Mutations in a minibinder designed against a Kitasatospora ACT domain protein

The target was an ACT domain-containing protein from an unclassified Kitasatospora.

Target sequence: METVVLVFRDSTVTLGRIAELLAPLGAVASEENLVSISTSGSRSYLVSVSDPEAEGLFDEWPTTLCPVSPVAAFSLDYRDPGIVLGIVESLAGRFEVLVDTNYGTVVPGGALVIDMLRGQDSPPTPPVGR

Starting binder sequence: LAGILARYGKTKQERLRLLRAFEIAVNNMRKYGRVSELAYLWFRDIMEDVSEEELKEVWEEFMEDVKREAQ

Predicted complex (target, then binder):
Amino acid sequence: METVVLVFRDSTVTLGRIAELLAPLGAVASEENLVSISTSGSRSYLVSVSDPEAEGLFDEWPTTLCPVSPVAAFSLDYRDPGIVLGIVESLAGRFEVLVDTNYGTVVPGGALVIDMLRGQDSPPTPPVGR
Amino acid sequence: LAGILARYGKTKQERLRLLRAFEIAVNNMRKYGRVSELAYLWFRDIMEDVSEEELKEVWEEFMEDVKREAQ
């Protein structure tokens, strides 16, 4: 399971609104701070990040991109990078969204491409059985 | 929770996912007296490499920590 972070400069963006926008993409289940979307046997999760500064979320962001405040921040946990593109495309059509793909590798949602979802500078984990 | 993080939170992202799962579960316990099916399914997906038998034991340990924190 991999993670990207979604940051909206519009702090009024809620997980409920996101869940409504994502309903065409698959089976959506939601509660206050947790949403799942299931498509093609792959389940992905959006989770509210209550205190992104306490997590050090912006510590490695370029200074020019760091939000002044307040923001709405969510983690997106996934297995299928194709679903991440679908989610981000839907959200970027309605909101200004920034995507952190790997601890400070930040792009606008409209510029996200699948190659960015493979993690940068991370060594591959050897296969089980090595 | 420290025991779970030590065993299953080897990377920063793994630790953050488990910490977020704990925050969600504690909030559920405080508001509703239980952890939701959705939060449980998310925990299972976080723990995808763990056998069902080990998952049952880890979930019980996780729930004891959640109950303690929610009090």

All structures and binding outcomes described here were computed, and none was measured.

The first candidate carried N28D in the binder's second helix, where the asparagine had hydrogen-bonded to target E31. The mutation was predicted to be neutral, and the starting design remained the baseline. Aspartate put a negative charge beside the glutamate in place of that bond, with little apparent cost, suggesting that the bond contributed little.

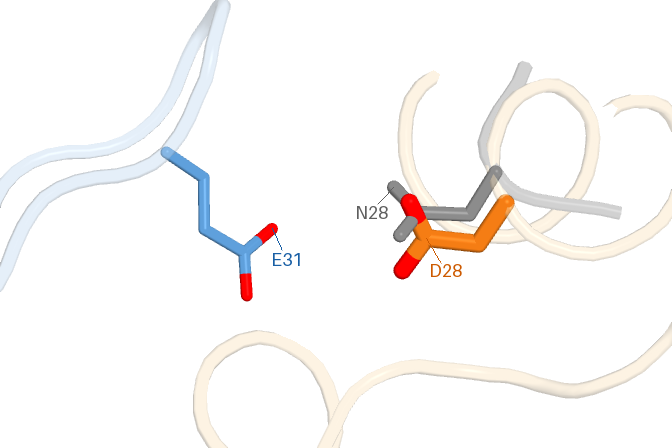
N28D beside target E31, with the old side chain gray, the new one orange and target residues blue, as in all close-ups. Throughout, dashed lines are the polar contacts of just the one model drawn; the text follows the consensus of the predictions, so the two can differ.

L38Y replaced a leucine in the third helix that had rested against target A29, S30, E31 and L34. This candidate came out behind in the prediction and was set aside. Of those partners, tyrosine kept only S30, and binder Q13 lost its backbone hydrogen bond to target Y103. The large, flat ring probably could not settle where the compact leucine had fitted.

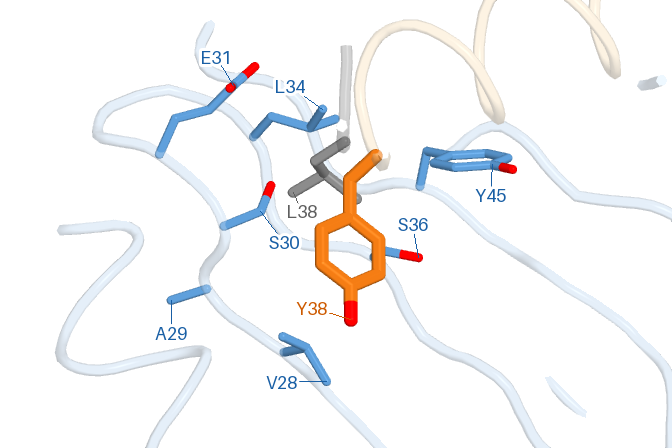
L38Y among target A29, S30, E31 and L34.

I24Q+D45K altered both interface helices. Binder I24 had packed against target N33 and V47, while D45 had formed salt bridges with target R43 and R79, hydrogen-bonded to Y45 and touched M1. Predicted affinity fell sharply, and no reliable bound arrangement emerged. A lysine facing two arginines would be expected to repel them, although the loss of the hydrophobic isoleucine may also have mattered.

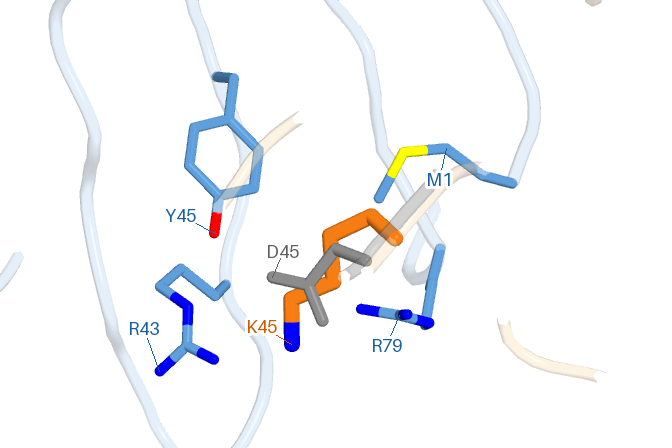
D45K laid onto the earlier design's pose, near target M1, R43, Y45 and R79.

A39L+W42I changed the third helix. The alanine had only grazed target E31 and L34, whereas the tryptophan had covered L34, Y45 and V47 and donated a hydrogen bond to D77. The pair was a poorer predicted binder. Binder L39 found no lasting partner, and I42 retained target L34 and Y45 but reached neither V47 nor D77. The shorter, wholly nonpolar side chain at 42 was a plausible cause, though it was not tested alone.

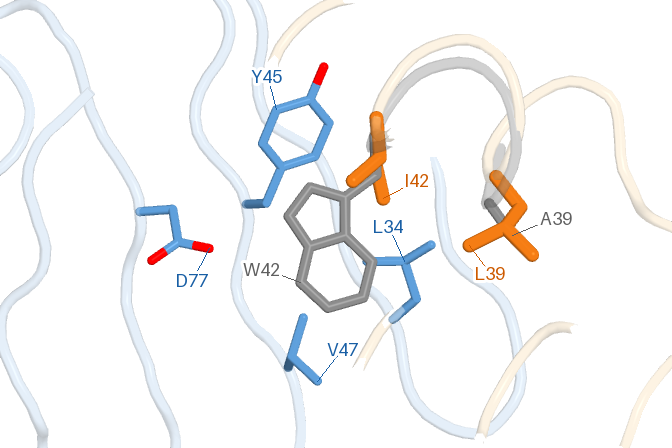
W42I and A39L, with target L34, Y45, V47 and D77.

Q13R+E23R put two arginines on the second helix. Binder Q13 had contacted target T3 and Y103, and E23 had hydrogen-bonded to target S50. Predicted affinity stayed about level, so the baseline was kept. R13 formed salt bridges with target E2 and D121 and a hydrogen bond with N102, while R23 paired with target E55 and bonded to the backbone of S48. These additions brought no net gain, perhaps because exposed charges give up favorable interactions with water when they pair.

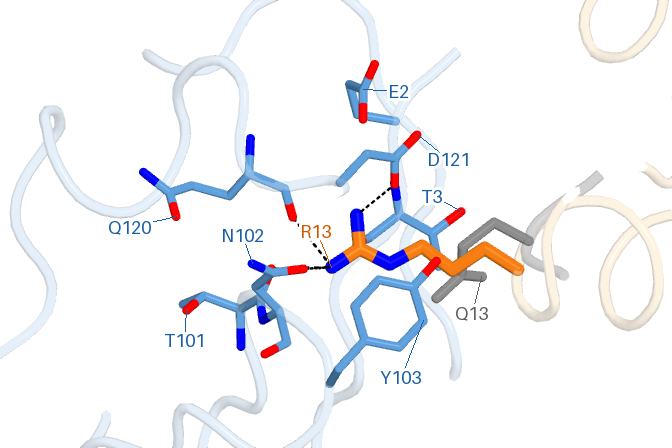
Q13R among target E2, T3, N102, Y103 and D121.

In R20V+D45Y, the binder gave up an arginine that had lain against target V47 and S75 and paired with E55, along with the aspartate that had engaged target R43 and R79. The combination was predicted to be strongly deleterious, and the complex could not be modelled with confidence. Both mutations removed salt bridges, so the candidate could not show which loss mattered more.

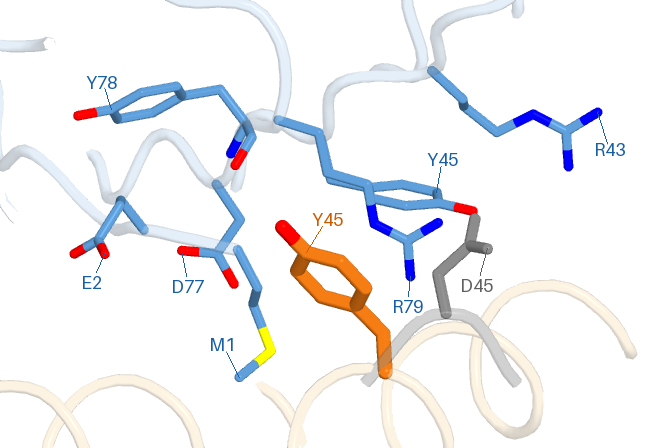
D45Y near target M1, R43, Y45 and R79.

K12E+A39P reversed the charge of a second-helix lysine that had leaned on target Y103 and replaced the alanine at the margin of target E31 and L34. It came out far behind in the prediction, with no dependable placement on the target. Proline lacks the backbone hydrogen that a helix needs and may have distorted the third helix, while glutamate may have suited this largely acidic target poorly. The two effects could not be separated.

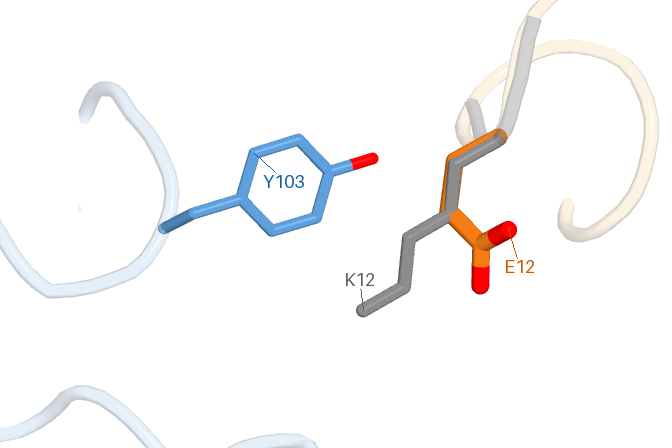
K12E laid onto the earlier design's pose, beside target Y103.

R20H changed only the second-helix arginine that had contacted target V47, S75 and E55. Predicted affinity rose, and this candidate became the baseline. Histidine hydrogen-bonded to target E55 and S75, and binder L16 now packed against target L57, although Q13 lost its contacts with target Y103 and E23 its bond to target S50. The salt bridge was evidently dispensable, and a shorter side chain may have let the helix sit more comfortably.

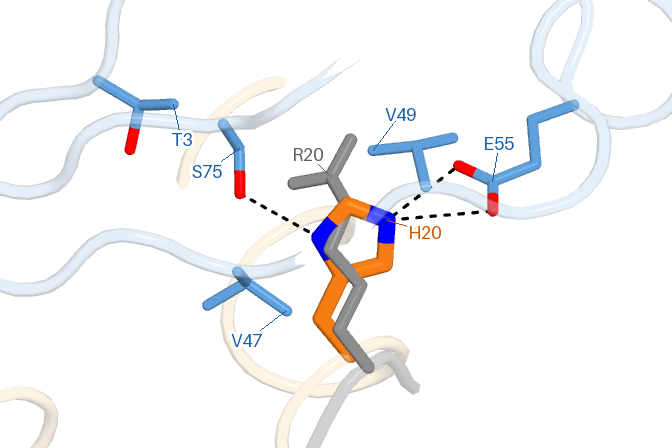
R20H among target V47, E55 and S75.

Q13D+A39K was built on that new baseline, in which binder Q13 touched target T3 and bonded to its backbone, and A39 still just reached target E31 and L34. The result was a poorer predicted binder. D13 engaged target Y103 and R118 but left T3 and lay near the like charge of E2. K39 paired with target E31 and packed on L34, while binder N28 lost its bond to E31. The repulsion and lost contacts may have outweighed the new salt bridges.

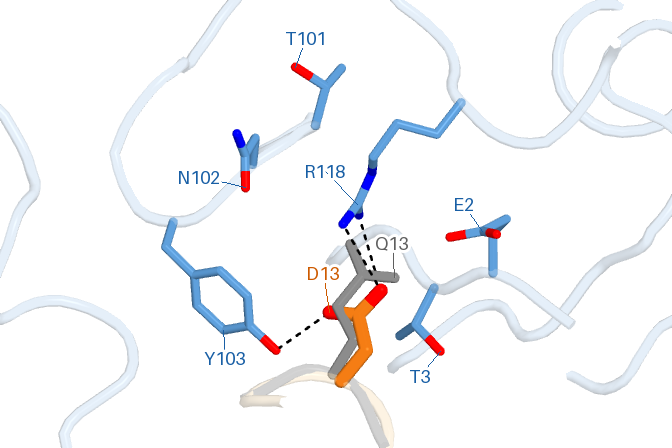
Q13D among target E2, T3, Y103 and R118.

L41F+E48W introduced two aromatic rings. Binder L41, in the third helix, had only brushed target Y45, while E48, in the following loop, had paired with target R79 and bonded to the backbone of M1. Predicted affinity fell. F41 made a backbone hydrogen bond to target Y45, and W48 lay against target R79 and P124, but the glutamate's polar contacts were gone and binder D45 no longer packed on R79. Ring packing was probably an inadequate substitute for charge pairing here.

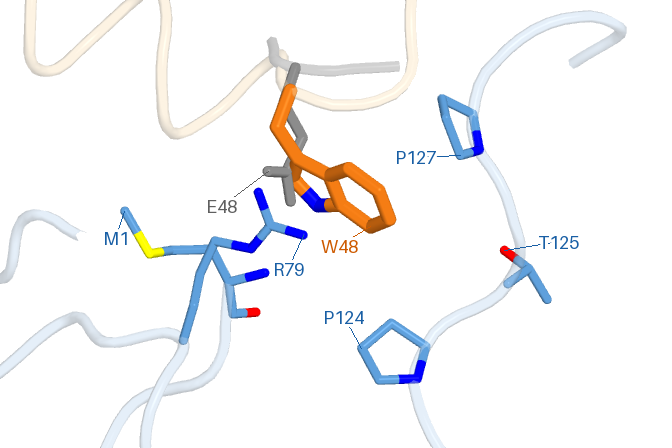
E48W near target M1, R79 and P124.

L38Q returned to the leucine seated against target A29, S30, E31 and L34. This single mutation was predicted to be strongly deleterious. Glutamine hydrogen-bonded to target S30 and S36 but lost the leucine's packing, and contacts along the binder's second helix shifted as well. Taken with L38Y, this suggested that the site needed both nonpolar character and a suitable shape, for which added hydrogen bonds did not compensate.

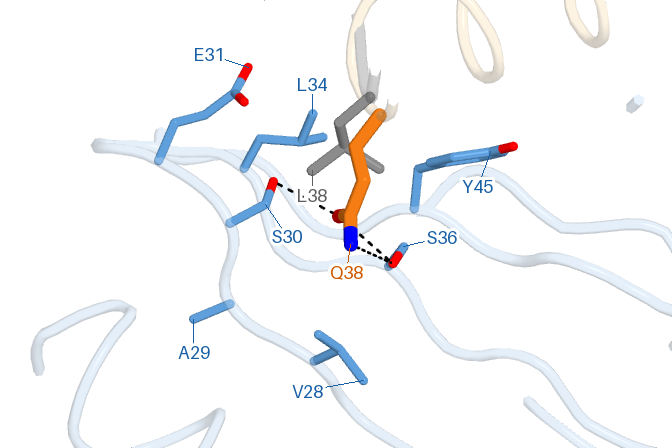
L38Q among target A29, S30, E31, L34 and S36.

D45Y+E48K replaced both binder acids that had paired with target R79, of which D45 had also paired with R43. Predicted affinity dropped steeply, and the binder's position became uncertain. The likely reason was electrostatic, since the target's arginines lost their negative partners and were offered a positive lysine instead.

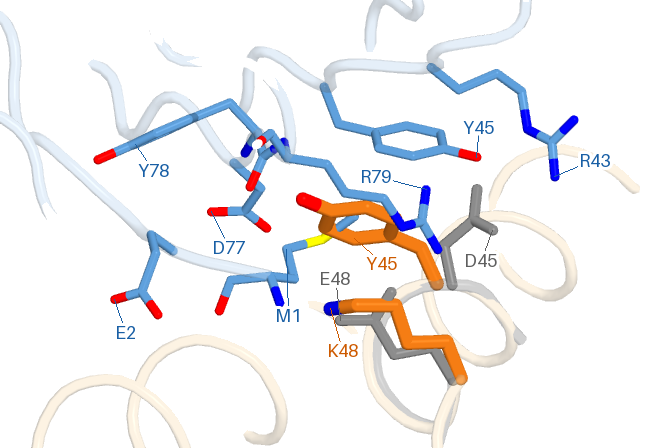
D45Y and E48K laid onto the earlier design's pose, near target M1, R43, Y45 and R79.

S36T added a methyl group to the binder's serine in the loop between the second and third helices, which had hydrogen-bonded to target E31. The candidate came out level in the prediction and was not adopted. Threonine preserved the bond and added some packing against E31. The retained hydroxyl probably did the same job, with the methyl adding little.

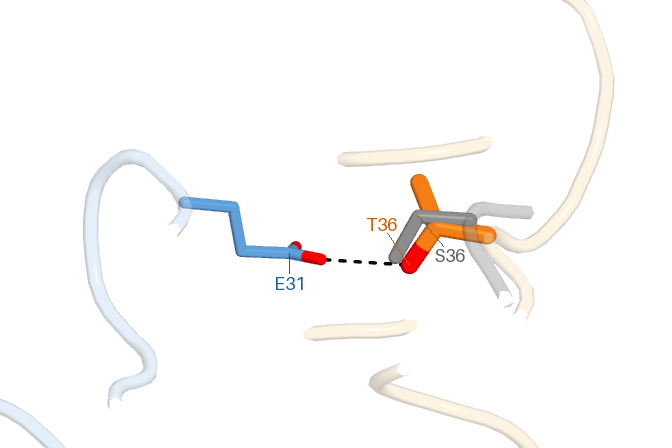
S36T beside target E31.

S36D+D45L removed that same hydroxyl from beside target E31, together with the carboxylate facing target R43 and R79. This was a much poorer predicted binder, for which no trustworthy complex was obtained. Leucine resembles aspartate in shape but can form no salt bridge, and the new aspartate at 36 may have been repelled by target E31. Either could have contributed.

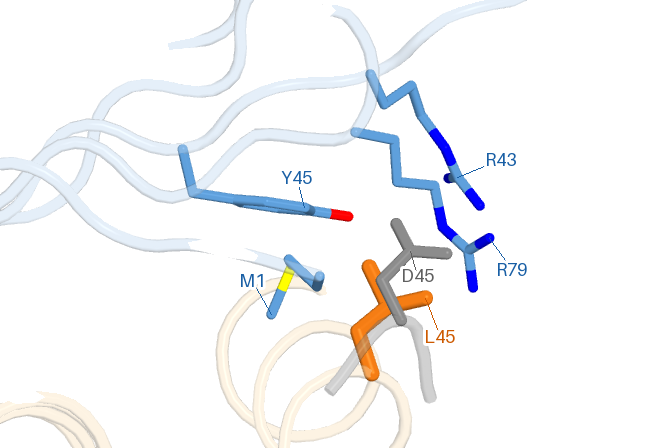
D45L near target M1, R43, Y45 and R79.

N28Q lengthened the binder amide that had hydrogen-bonded to target E31. Predicted affinity was essentially unchanged, and the baseline stood. Glutamine made the same bond, with small shifts elsewhere in the interface. Since aspartate had also been tolerated, position 28 appeared to be a permissive site.

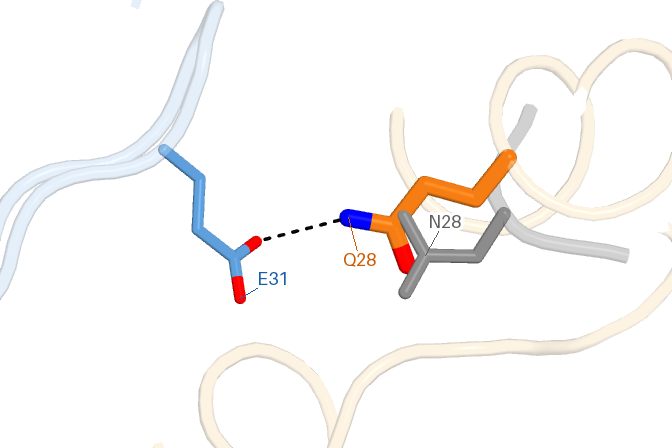
N28Q beside target E31.

Q13Y+H20I exchanged the glutamine bonded to the backbone of target T3 and the histidine bonded to target E55 and S75. The pair was predicted to be neutral and was not carried forward. Y13 packed against target T3, V5 and Y103, and I20 against target V47. Nonpolar contact seemed able to stand in for the lost hydrogen bonds, although a gain at one position could have masked a loss at the other.

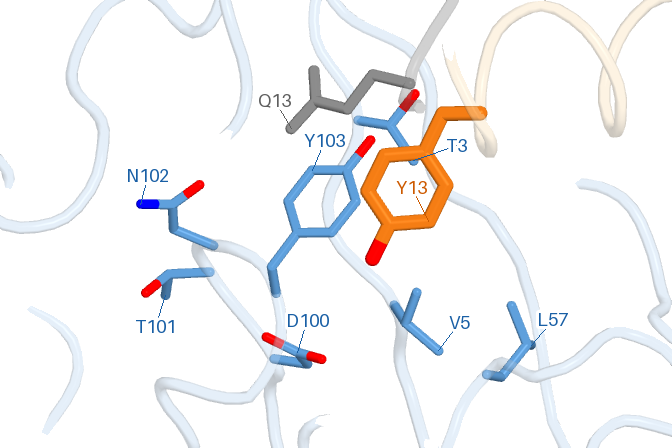
Q13Y among target T3, V5 and Y103.

D45V changed only the binder aspartate that had bridged target R43 and R79 and bonded to Y45. It came out far behind in the prediction, again without a credible bound structure. Replacing this residue was thus enough on its own to produce a large predicted loss. Valine fits helices poorly, but the similar outcome of every candidate bearing lysine, tyrosine or leucine here pointed to the missing carboxylate as the common cause.

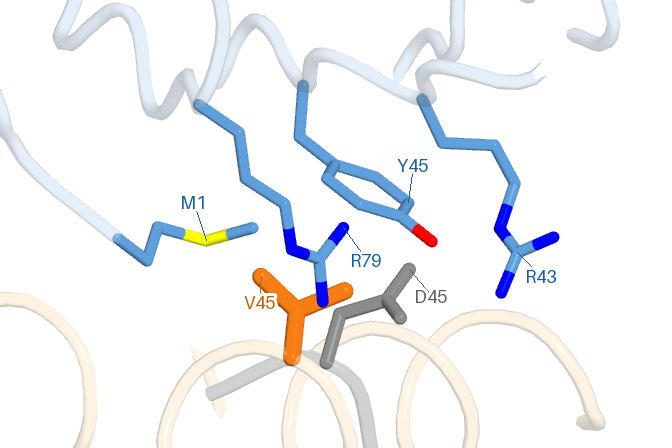
D45V laid onto the earlier design's pose, near target M1, R43, Y45 and R79.

L16P+R17L altered neighbors in the second helix. Binder L16 had packed on target L57, and R17 had hydrogen-bonded to target T3 and the backbone of M1 while lying against D77. Predicted affinity fell heavily. Proline made no persistent contact, L17 retained only the packing on target D77, and binder Q13 lost its hold on target T3. A disturbed helix and the loss of the arginine's hydrogen bonds were both plausible causes.

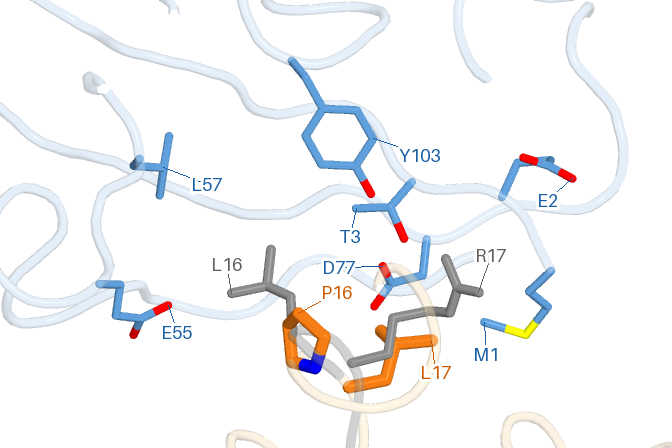
R17L and L16P, with target M1, T3, L57 and D77.

E23R+W42R replaced a second-helix glutamate that in this baseline sat near the like charge of target E55, and the third-helix tryptophan that covered target L34, Y45 and V47 and bonded to D77. The combination came out ahead in the prediction and became the baseline. R23 formed a salt bridge with target E55 and bonded to the backbone of S48. R42 kept the tryptophan's packing partners and formed a salt bridge with target D77, which I42 had not reached. Better charge complementarity was the likely reason, but neither mutation was tested alone, and E23R had earlier been part of a neutral pair.

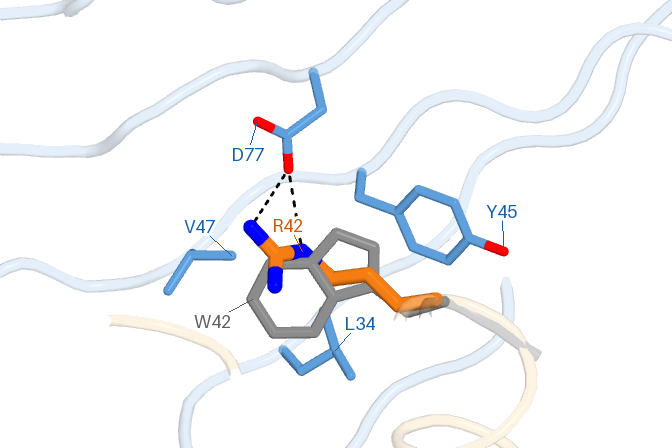
W42R among target L34, Y45, V47 and D77.

The best design overall was therefore R20H+E23R+W42R, a far better predicted binder than the starting design, with a confidently modelled interface.

Final binder sequence: LAGILARYGKTKQERLRLLHAFRIAVNNMRKYGRVSELAYLRFRDIMEDVSEEELKEVWEEFMEDVKREAQ

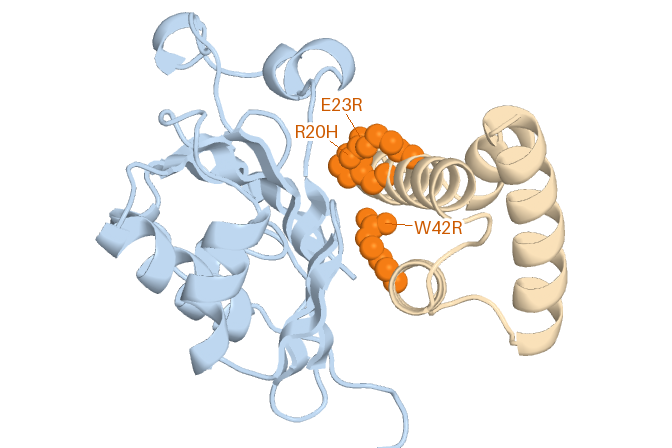
The whole final complex, with the target pale blue, the binder pale orange and side chains that differ from the start shown as orange spheres.

The predictions favored a binder that matched the target's local charges while covering its nonpolar surface. The clearest requirements were aspartate at binder position 45, facing target R43 and R79, and leucine at 38, against target A29, S30 and L34. Glutamate at 48 appeared to support the pairing with target R79. Arginines at 23 and 42 were favored together, facing target E55 and D77, with the long side chain at 42 also covering target L34, Y45 and V47. At 20, histidine was preferred to arginine, and isoleucine was tolerated alongside Y13.

Binder K12, L16, R17 and I24 also lined the interface, though they were changed only in pairs, all with large predicted losses. Positions 28 and 36 accepted conservative polar changes, and 13 accepted arginine or tyrosine in combinations. The predictions argued against removing the carboxylate at 45, placing a polar or bulky aromatic residue at 38 and, less directly, putting proline in either interface helix. Additional contacts did not by themselves raise predicted affinity.